Mutations at an antibody interface on a YjcQ family protein

The target is a YjcQ family protein from Lentibacillus, and the binder is an antibody Fv with a VH and a VL chain. None of these designs was made or tested; the structures and the binding effects are both computed predictions.

Target: MGFSRRKLRYSIIKEFDKGERPTHETFGVNQEDYVKFLRELQDDGYITGITFTKTSLLGRPRPTPLGEKYVDENSPLARSYRTAKELRDWIRL
Starting design, VH then VL: VH: EVQLVESGGGLVKPGGSLRLSCAASGYTFTYGRNHWVRQAPGKGLEWIGYIHLSSLTVHYNEKFKTRFTISVDKAKNSAYLQMNSLRAEDTAVYYCTRSKRSAYYFVYWGQGTLVTVSS VL: DIQMTQSPSSLSASVGDRVTITCRASEDLDLDLAWYQQKPGKVPKLLIYDASKLQTGVPSRFSGTGSGTDYTLTISSLQPEDVATYFCQQYDTDPDTFGQGTKLEIK

Predicted starting complex, target first:
């Protein structure tokens, strides 16, 4: 099942910037892929504040300056969404 | 000078297994993604998957996920593609490629190694 | 999967001509498109990334443009060394998909 890497990256960073605590269900991706994508985003310097354990994600996730720049640069491409279903439909193709 | 060199291709019977290697030199094997891509004779390119070198996470094209395994050995500066349950349609030139940190486009390409699956 | 349709499949042009090659995607790529050059017997080489950005060391006669589903590679003045197959890659949506290639020859 395919997903847009750009839209998923934008949406995750945006939700963390809002102080939300999303899960894989928020974005319509399976849990394994979501955790992998989070590890990549943190290691690539877009987000910070996550400690990955065997069973949970701990800490206070938030954007880095690079993550904030990414959201600013990608705001014109984002589609509005008001529900979790609309968000999931936008990320998935 | 950055180089990627694939090896391990050859002739294998249907149902067989083969392990491809991608030796890297001329850069730090710390950041970015190492991808595998193949091209069957007379066909277009097909993306197999990548390994993210910092986190070691692996993403697969669902078409290959059950039969192919991507890995790295950072000490040997090498990436690997383990292919199992091979079929005739897996006959192709297999390339390893590298994308830079946070990117998904291919800055470096190996020369390719030919895998032939035939009775 | 995102379908990538490249046109033309082959092209002959004279030295000095302006050459245009197009990729059309089945879905919006949000500029996540790269162009590659593969000369006969050689490995592919990145020319353009993010639709319009020139890779380091690539001659300025190569340029990329486009948005949404339609993207174009342009060679402003064809040179003899530009004989190659050119192909595009979308990397917006997992899995990556590629155009089928355009074989460019000199008349």
């Amino acid at each position: 099942m395919g997903f847009s890497r750009r839209k998923l990256r934008y949406s995750i960073i945006k939700e963390f910037d809002k102080g939300e605590r999303p899960t894989h269900e928020t974005f319509g991706v399976n849990q394994e892929d979501y955790v992998k994508f989070l590890r990549e985003l943190q290691d690539d310097g877009y987000i910070t504040g996550i400690t990955f354990t065997k069973t949970s994600l701990l800490g206070r996730p938030r954007p880095t300056p690079l993550g904030e720049k990414y959201v600013d640069e990608n705001s014109p491409l984002a589609r509005s969404y008001r529900t979790a279903k609309e968000l999931r439909d936008w990320i998935r193709l | 000078e950055v180089q990627l060199v694939e090896s391990g291709g050859g002739l294998v019977k249907p149902g067989g297994s083969l392990r491809l290697s991608c030796a890297a030199s001329g850069y730090t094997f710390t950041y970015g993604r190492n991808h595998w891509v193949r091209q069957a004779p007379g066909k277009g390119l097909e993306w197999i998957g990548y390994i993210h070198l910092s986190s070691l996470t692996v993403h697969y094209n669902e078409k290959f996920k059950t039969r192919f395994t991507i890995s790295v050995d950072k000490a040997k500066n090498s990436a690997y593609l383990q292919m199992n349950s091979l079929r005739a349609e897996d006959t192709a030139v297999y390339y390893c490629t590298r994308s830079k940190r946070s990117a998904y486009y291919f800055v470096y390409w190996g020369q390719g190694t030919l895998v032939t699956v035939s009775s | 999967d995102i379908q990538m349709t490249q046109s033309p499949s082959s092209l002959s042009a004279s030295v000095g001509d302006r050459v245009t090659i197009t990729c059309r995607a089945s879905e919006d790529l949000d500029l996540d498109l790269a162009w590659y050059q593969q000369k006969p017997g050689k490995v592919p080489k990145l020319l353009i990334y993010d639709a319009s950005k020139l890779q380091t060391g690539v001659p300025s006669r190569f340029s990329g443009t486009g948005s949404g589903t339609d993207y174009t590679l342009t060679i402003s003045s064809l040179q003899p060394e530009d004989v190659a197959t050119y192909f595009c890659q979308q990397y917006d949506t997992d899995p990556d998909t590629f155009g089928q290639g355009t074989k460019l020859e000199i008349k």

Residues are numbered sequentially along each chain. The modelled site has two halves. VH faces a helix carrying target K36, R39, E40, D43 and D44: VH R33 makes salt bridges with E40 and D44, and CDR-H2 covers the rest. VL faces the basic N-terminal stretch of the target, where VL D32 pairs with R6, and VL D94 and D96 pair with R5. Each design below is compared with the parent, the best design so far. The first parent is the starting design.

1. Problem. VH V58S shortens a CDR-H2 side chain. V58 touches target K36 only through its own backbone hydrogen bond. Does the side chain matter?
Solution. The mutation is predicted to be deleterious, so the parent stays. S58 keeps the same backbone bond to K36, so the contacts do not explain the fall.

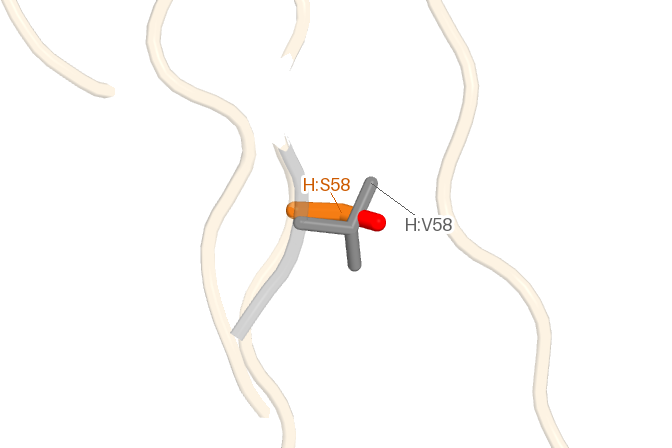
Close-up of VH V58S, with no target residue near enough to be drawn; here and in later close-ups the old side chain is gray, the new one orange and the target's residues blue. Throughout, dashed lines are the polar contacts of just the one model drawn; some don't hold up in repeat predictions, and the text doesn't count them.

2. Problem. Four mutations arrive together: VH Y104W in CDR-H3, VL D30F and D32Q in CDR-L1, and VL D94N in CDR-L3. Y104 packs against target R5, D30 sits on R6 and bonds to it through its backbone, D32 forms a salt bridge with R6, and D94 forms one with R5. What does the exchange of charge for bulk and amide do?
Solution. This design scores far below the parent, which is kept. W104 reaches R5, R9 and F37, and F30 adds K7, but Q32 only packs on R6 and N94 is left with marginal contact. Losing two acids opposite arginines probably hurts, though the four effects cannot be separated.

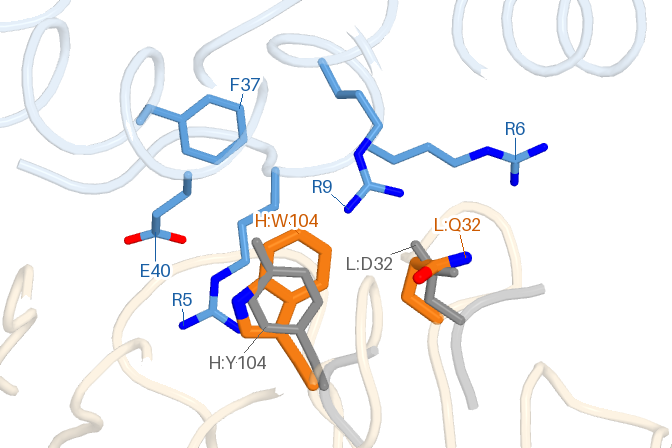
Close-up of VH Y104W and VL D32Q near target R5, R6, R9, F37 and E40.

3. Problem. VH H52Y is paired with VL D96N. H52, in CDR-H2, packs on target E40 and D44 and hydrogen-bonds to D44; D96, in CDR-L3, forms a salt bridge with R5. Can tyrosine and asparagine take over?
Solution. By the model, this design is much less likely to bind, and the parent is unchanged. The complex is not placed reliably, so no new contacts can be read. Asparagine has no charge to offer R5, which may contribute, but the pair is not resolved.

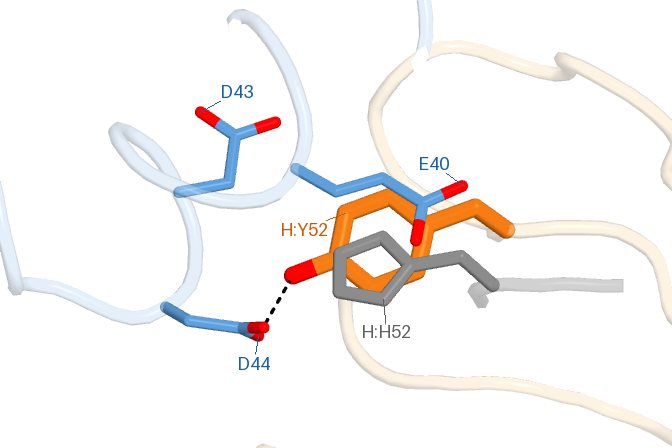
Close-up of VH H52Y near target E40, D43 and D44.

4. Problem. VH T57S removes one methyl group in CDR-H2. T57 packs on target K36, R39 and E40 and hydrogen-bonds to E40. Is the methyl needed?
Solution. Predicted affinity falls, and the parent stays. S57 keeps the bond to E40 but packs only on K36, and the backbone bond from VH S102 to R9 also disappears. The smaller side chain likely fills the surface less well.

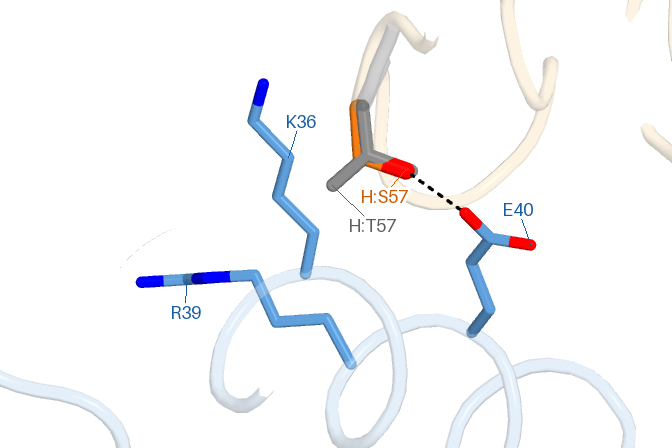
Close-up of VH T57S near target K36, R39 and E40.

5. Problem. Here VH H52K and T57Q join VL D92G and T93S. H52 and T57 make the helix contacts already described, D92 hydrogen-bonds to target S4 and pairs backbone to backbone with R5, and T93 packs on L93. Do two longer VH side chains and two smaller VL ones suit the site?
Solution. The combination is expected to hurt badly, and the parent is retained. The modelled pose is too uncertain to show what replaces the old contacts, so no single mutation can be blamed.

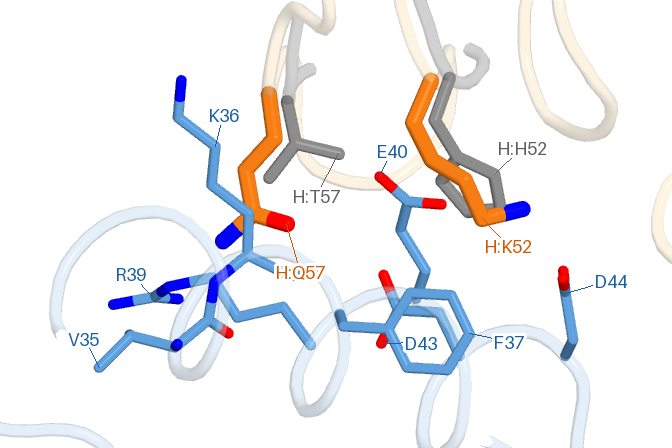
VH T57Q and H52K laid onto the earlier design's pose, near target K36, R39, E40, D43 and D44.

6. Problem. VH S54P and V58E both alter CDR-H2. S54 packs on and hydrogen-bonds to target D43; V58 offers K36 its backbone alone. What follows from giving up a hydroxyl and adding an acid?
Solution. The pair is predicted to be beneficial and becomes the new parent. P54 still packs on D43 without the hydrogen bond, E58 keeps the backbone bond to K36, and VL T93 now packs on F3. An acid near a lysine could help through charge, but no salt bridge is modelled and the two mutations are not separated.

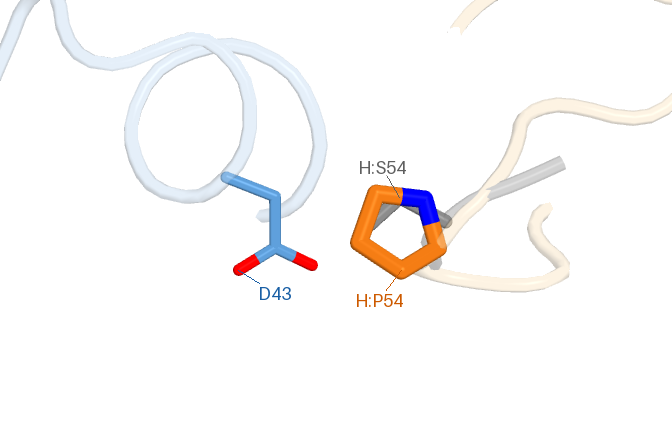
Close-up of VH S54P near target D43.

7. Problem. VL D94Y trades an acid for an aromatic ring in CDR-L3. D94 has a salt bridge with target R5 and a backbone pairing with F3. Which does R5 prefer?
Solution. Neither, clearly: the mutation is predicted to be neutral, and the parent stays. Y94 keeps the pairing with F3 and packs on F3 and R5, so aromatic packing may make up for the lost charge.

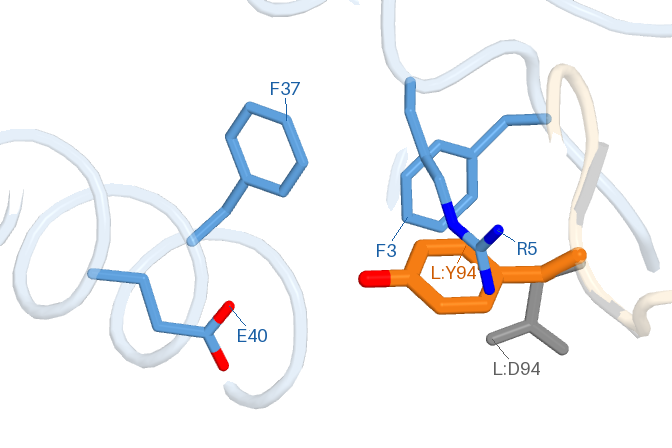
Close-up of VL D94Y near target F3, R5, F37 and E40.

8. Problem. VH R101G comes with VL D30T, D92S and T93V. R101, in CDR-H3, hydrogen-bonds to the backbone of target D43 and D44 and packs on D44. D30 contacts R6 and has a salt bridge with K7, D92 bonds to S4, and T93 packs on G2, F3 and L93. How much can be trimmed?
Solution. Not this much, by the model: the design scores far below the parent, which is kept. G101 hardly reaches D44, T30 keeps only its backbone bond to R6, S92 loses S4, and V93 loses L93. The wide loss of polar contacts is a plausible cause, shared among the mutations.

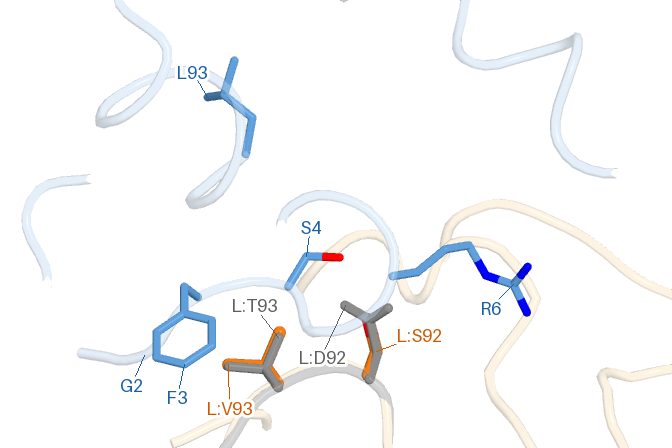
Close-up of VL T93V and D92S near target G2, F3, S4, R6 and L93.

9. Problem. VL T93V is now tried alone on the same parent, where T93 packs on target G2, F3 and L93. Does swapping a hydroxyl for a methyl matter?
Solution. It is predicted to be neutral, and the parent does not change. V93 packs on G2 and L93 but not F3. The two side chains are close in size, which fits the small effect, and valine alone is unlikely to account for the previous collapse.

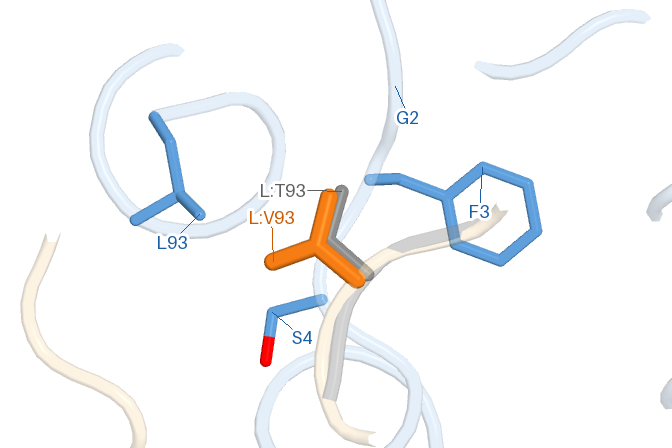
Close-up of VL T93V near target G2, F3, S4 and L93.

10. Problem. VH R33E reverses a charge in CDR-H1, while VL D96E lengthens an acid. R33 forms salt bridges with target E40 and D44, although it also lies near the like-charged R9; D96 pairs with R5. Which charge does the helix accept at position 33?
Solution. Predicted affinity falls steeply, and the parent remains. E33 makes no stable contact, while E96 keeps its salt bridge with R5. Repulsion between E33 and the target's acids is the likely reason, though D96E was not tested apart.

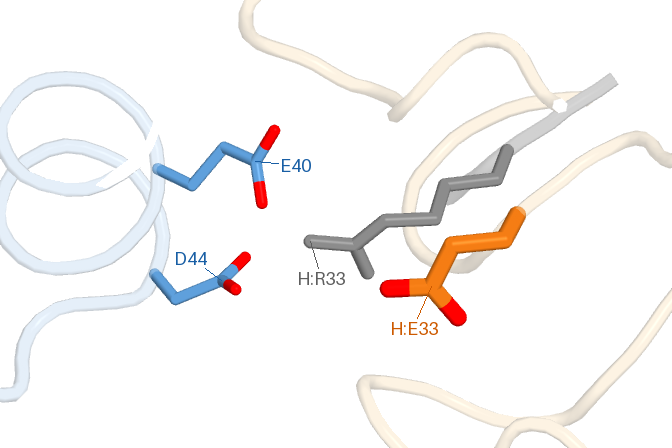
Close-up of VH R33E near target E40 and D44.

11. Problem. VH S55Y puts a large ring in CDR-H2. S55 packs on target R39 and makes a backbone hydrogen bond to D43. Is there room?
Solution. Apparently not: this single mutation is predicted to be strongly deleterious, and the parent holds. Y55 packs on R39 and D43, but the backbone bond goes, and VH T57 no longer packs on R39 or E40. The bulk probably disturbs its neighbours.

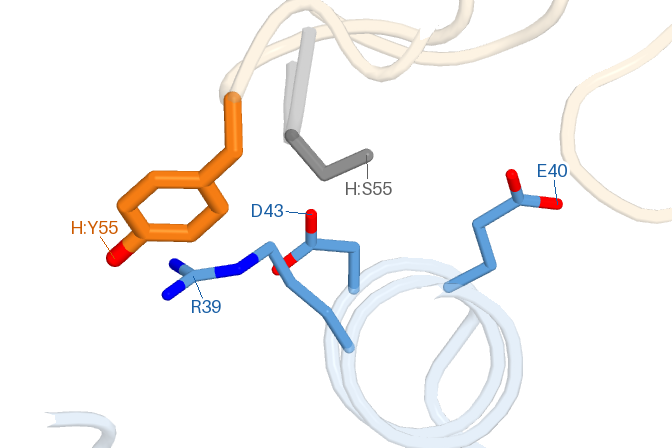
Close-up of VH S55Y near target R39, E40 and D43.

12. Problem. VH H59N and Y104W are combined. H59 packs on target K36 and hydrogen-bonds to E40; Y104 packs on R5. Does a larger ring at 104 pay for a smaller side chain at 59?
Solution. The model sees no real difference, so the parent stays. N59 keeps the bond to E40 but not the packing, and W104 spreads over R5, R9 and F37. Gains and losses may cancel.

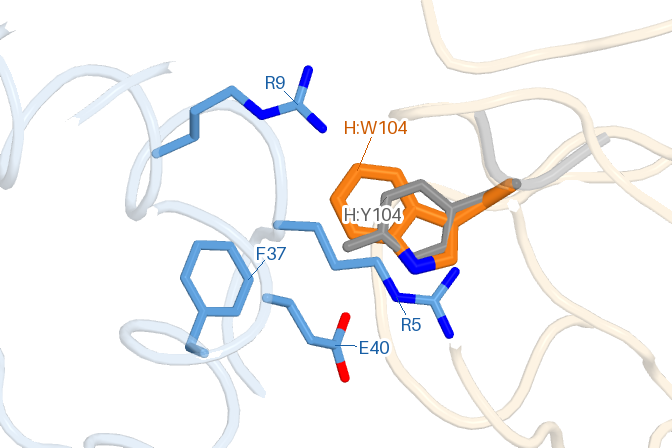
Close-up of VH Y104W near target R5, R9, F37 and E40.

13. Problem. VH S102G strips a CDR-H3 side chain. S102 packs on target Y46 and bonds to R9 through its backbone. What is left without it?
Solution. A design more likely to bind, by the model, and the new parent. G102 keeps the backbone bond to R9 but loses Y46, and VL D94 loses its modelled contacts with F3 and R5. The listed contacts do not explain the gain.

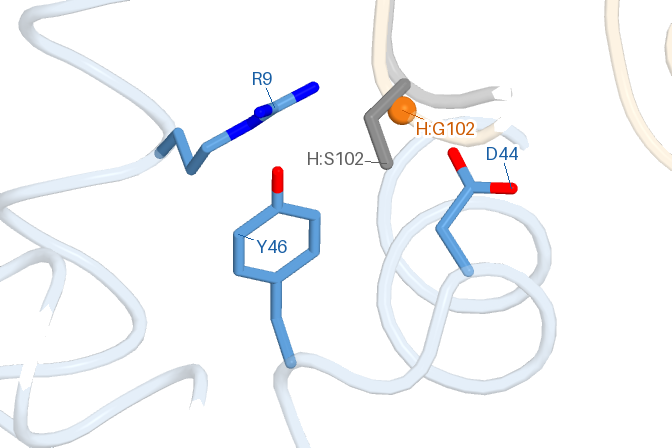
Close-up of VH S102G near target R9, D44 and Y46.

14. Problem. VH G102H refills that position with a large polar ring. G102 contributes only its backbone bond to target R9. Could more contact be better?
Solution. The mutation is expected to hurt, and G102 stays. H102 packs on D44 and Y46 and hydrogen-bonds to Y46, and VL D94 regains its salt bridge with R5, yet the bond to R9 is lost. Bulk at 102 likely costs more than it brings.

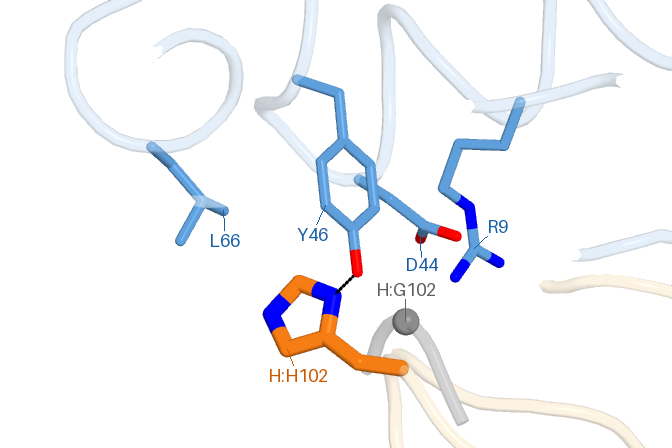
Close-up of VH G102H near target R9, D44, Y46 and L66.

15. Problem. VH H52K, P54Y and Y104A are joined by VL D32Y. H52 contacts target E40 and D44, P54 packs on D43, Y104 packs on R5, and D32 forms a salt bridge with R6. Can all four be replaced?
Solution. The design scores far below the parent, which is kept. With no dependable pose, the new contacts are unknown. Loss of the acid facing R6 may contribute, but nothing isolates it.

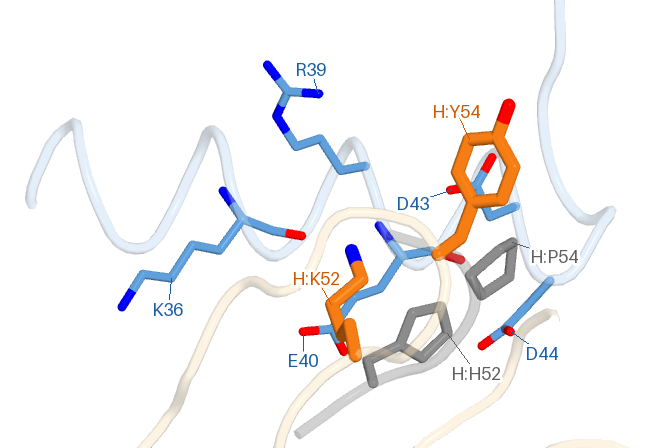
VH H52K and P54Y laid onto the earlier design's pose, near target K36, R39, E40, D43 and D44.

16. Problem. VL D30V replaces an acid with a small hydrophobic residue in CDR-L1. D30 has a salt bridge with target K7 and a backbone bond to R6. Is the charge essential?
Solution. It seems not: the effect is predicted to be neutral, and the parent stays. V30 keeps the backbone bond and packs on R6, K7 and L77, which may offset the lost charge.

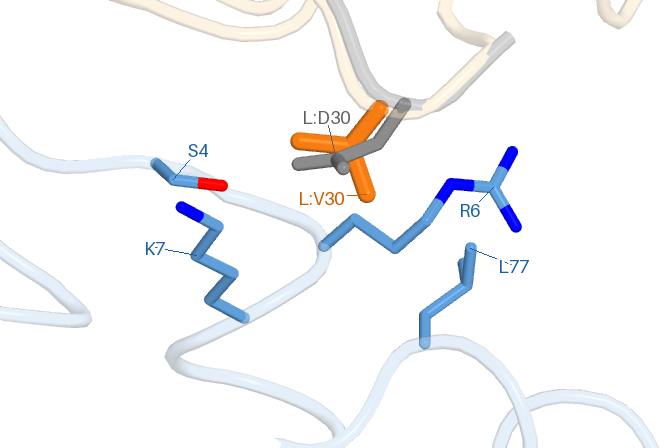
Close-up of VL D30V near target S4, R6, K7 and L77.

17. Problem. VH E58T and R101Q are combined with VL D30V and D94E. E58 gives K36 a backbone bond, R101 bonds to the backbone of target D43 and D44, D30 contacts R6 and K7, and D94 has only marginal contact. What does the set achieve?
Solution. It is predicted to be beneficial and becomes the parent. T58 keeps its backbone bond, Q101 still bonds to the backbone of D43 and packs on D44, and V30 packs on R6 and K7. E94 forms a salt bridge with R5, perhaps because it is longer. D30V alone was neutral, so the gain probably needs the other mutations, which are not separated.

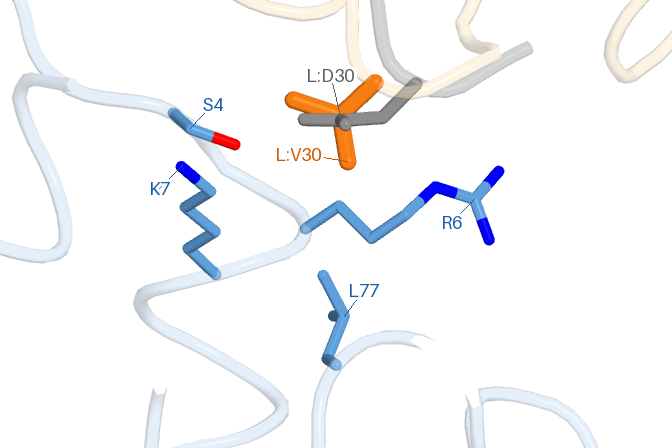
Close-up of VL D30V near target S4, R6, K7 and L77.

18. Problem. VH L53K and Q101M meet VL V30W and D32Q. L53 lies at the edge of target D44, Q101 bonds to the backbone of D43, V30 contacts R6 and K7, and D32 has a salt bridge with R6. Does wider coverage compensate for lost polarity?
Solution. No, by the model: the design is far less likely to bind, and the parent stands. W30 packs widely, including on Y10, L77 and W90, but loses its backbone bond to R6. K53 finds no stable partner, M101 loses its hydrogen bond, and Q32 loses its salt bridge. Lost polar contacts are the likely reason, shared among the four.

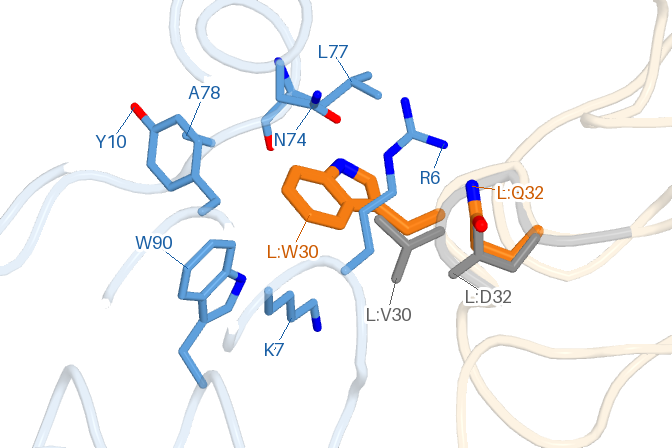
Close-up of VL V30W and D32Q near target R6, K7, Y10, N74, L77 and W90.

The best design is therefore the one from problem 17. It carries VH S54P, V58T, R101Q and S102G with VL D30V and D94E, and is predicted to be much better than the start.

Final design, VH then VL: VH: EVQLVESGGGLVKPGGSLRLSCAASGYTFTYGRNHWVRQAPGKGLEWIGYIHLPSLTTHYNEKFKTRFTISVDKAKNSAYLQMNSLRAEDTAVYYCTRSKQGAYYFVYWGQGTLVTVSS VL: DIQMTQSPSSLSASVGDRVTITCRASEDLVLDLAWYQQKPGKVPKLLIYDASKLQTGVPSRFSGTGSGTDYTLTISSLQPEDVATYFCQQYDTEPDTFGQGTKLEIK

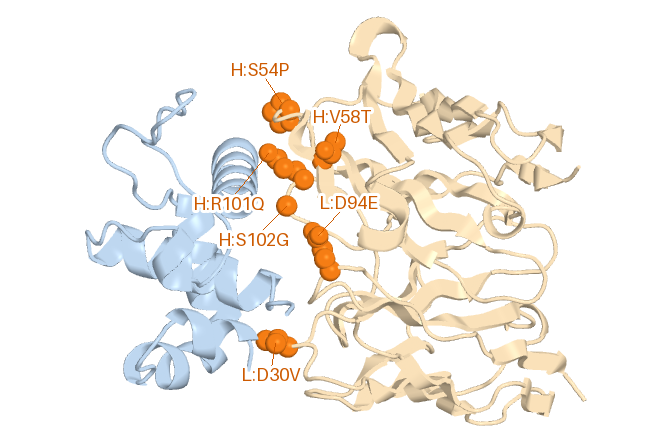
The whole final complex, target pale blue and binder pale orange, with the side chains that differ from the start as orange spheres.

What this target wants, as far as the predictions go, is charge matched on both halves. Facing the acidic helix, they favor a basic residue at VH 33 and advise against an acid there, although R33E was tested only alongside another mutation. VH H52 is best left alone, since every design that changed it fell sharply, always in company. VH 57 favors threonine over serine, VH 55 should stay small, and VH 102 favors glycine over serine or histidine. VH 101 seems to want a side chain that can hydrogen-bond to the helix backbone; glutamine came with a gain, glycine and methionine with losses, all in groups.

Facing the basic N-terminal stretch, the predictions favor acids at VL 32 and 96, opposite target R6 and R5, again on grouped evidence. VL 94 is more tolerant: tyrosine was neutral, and glutamate came with a gain. VL 30 and 93 each accept valine without clear effect. The main things to avoid are reversed charge at VH 33, bulk at VH 55 or 102, and trading several polar contacts at once for wider packing.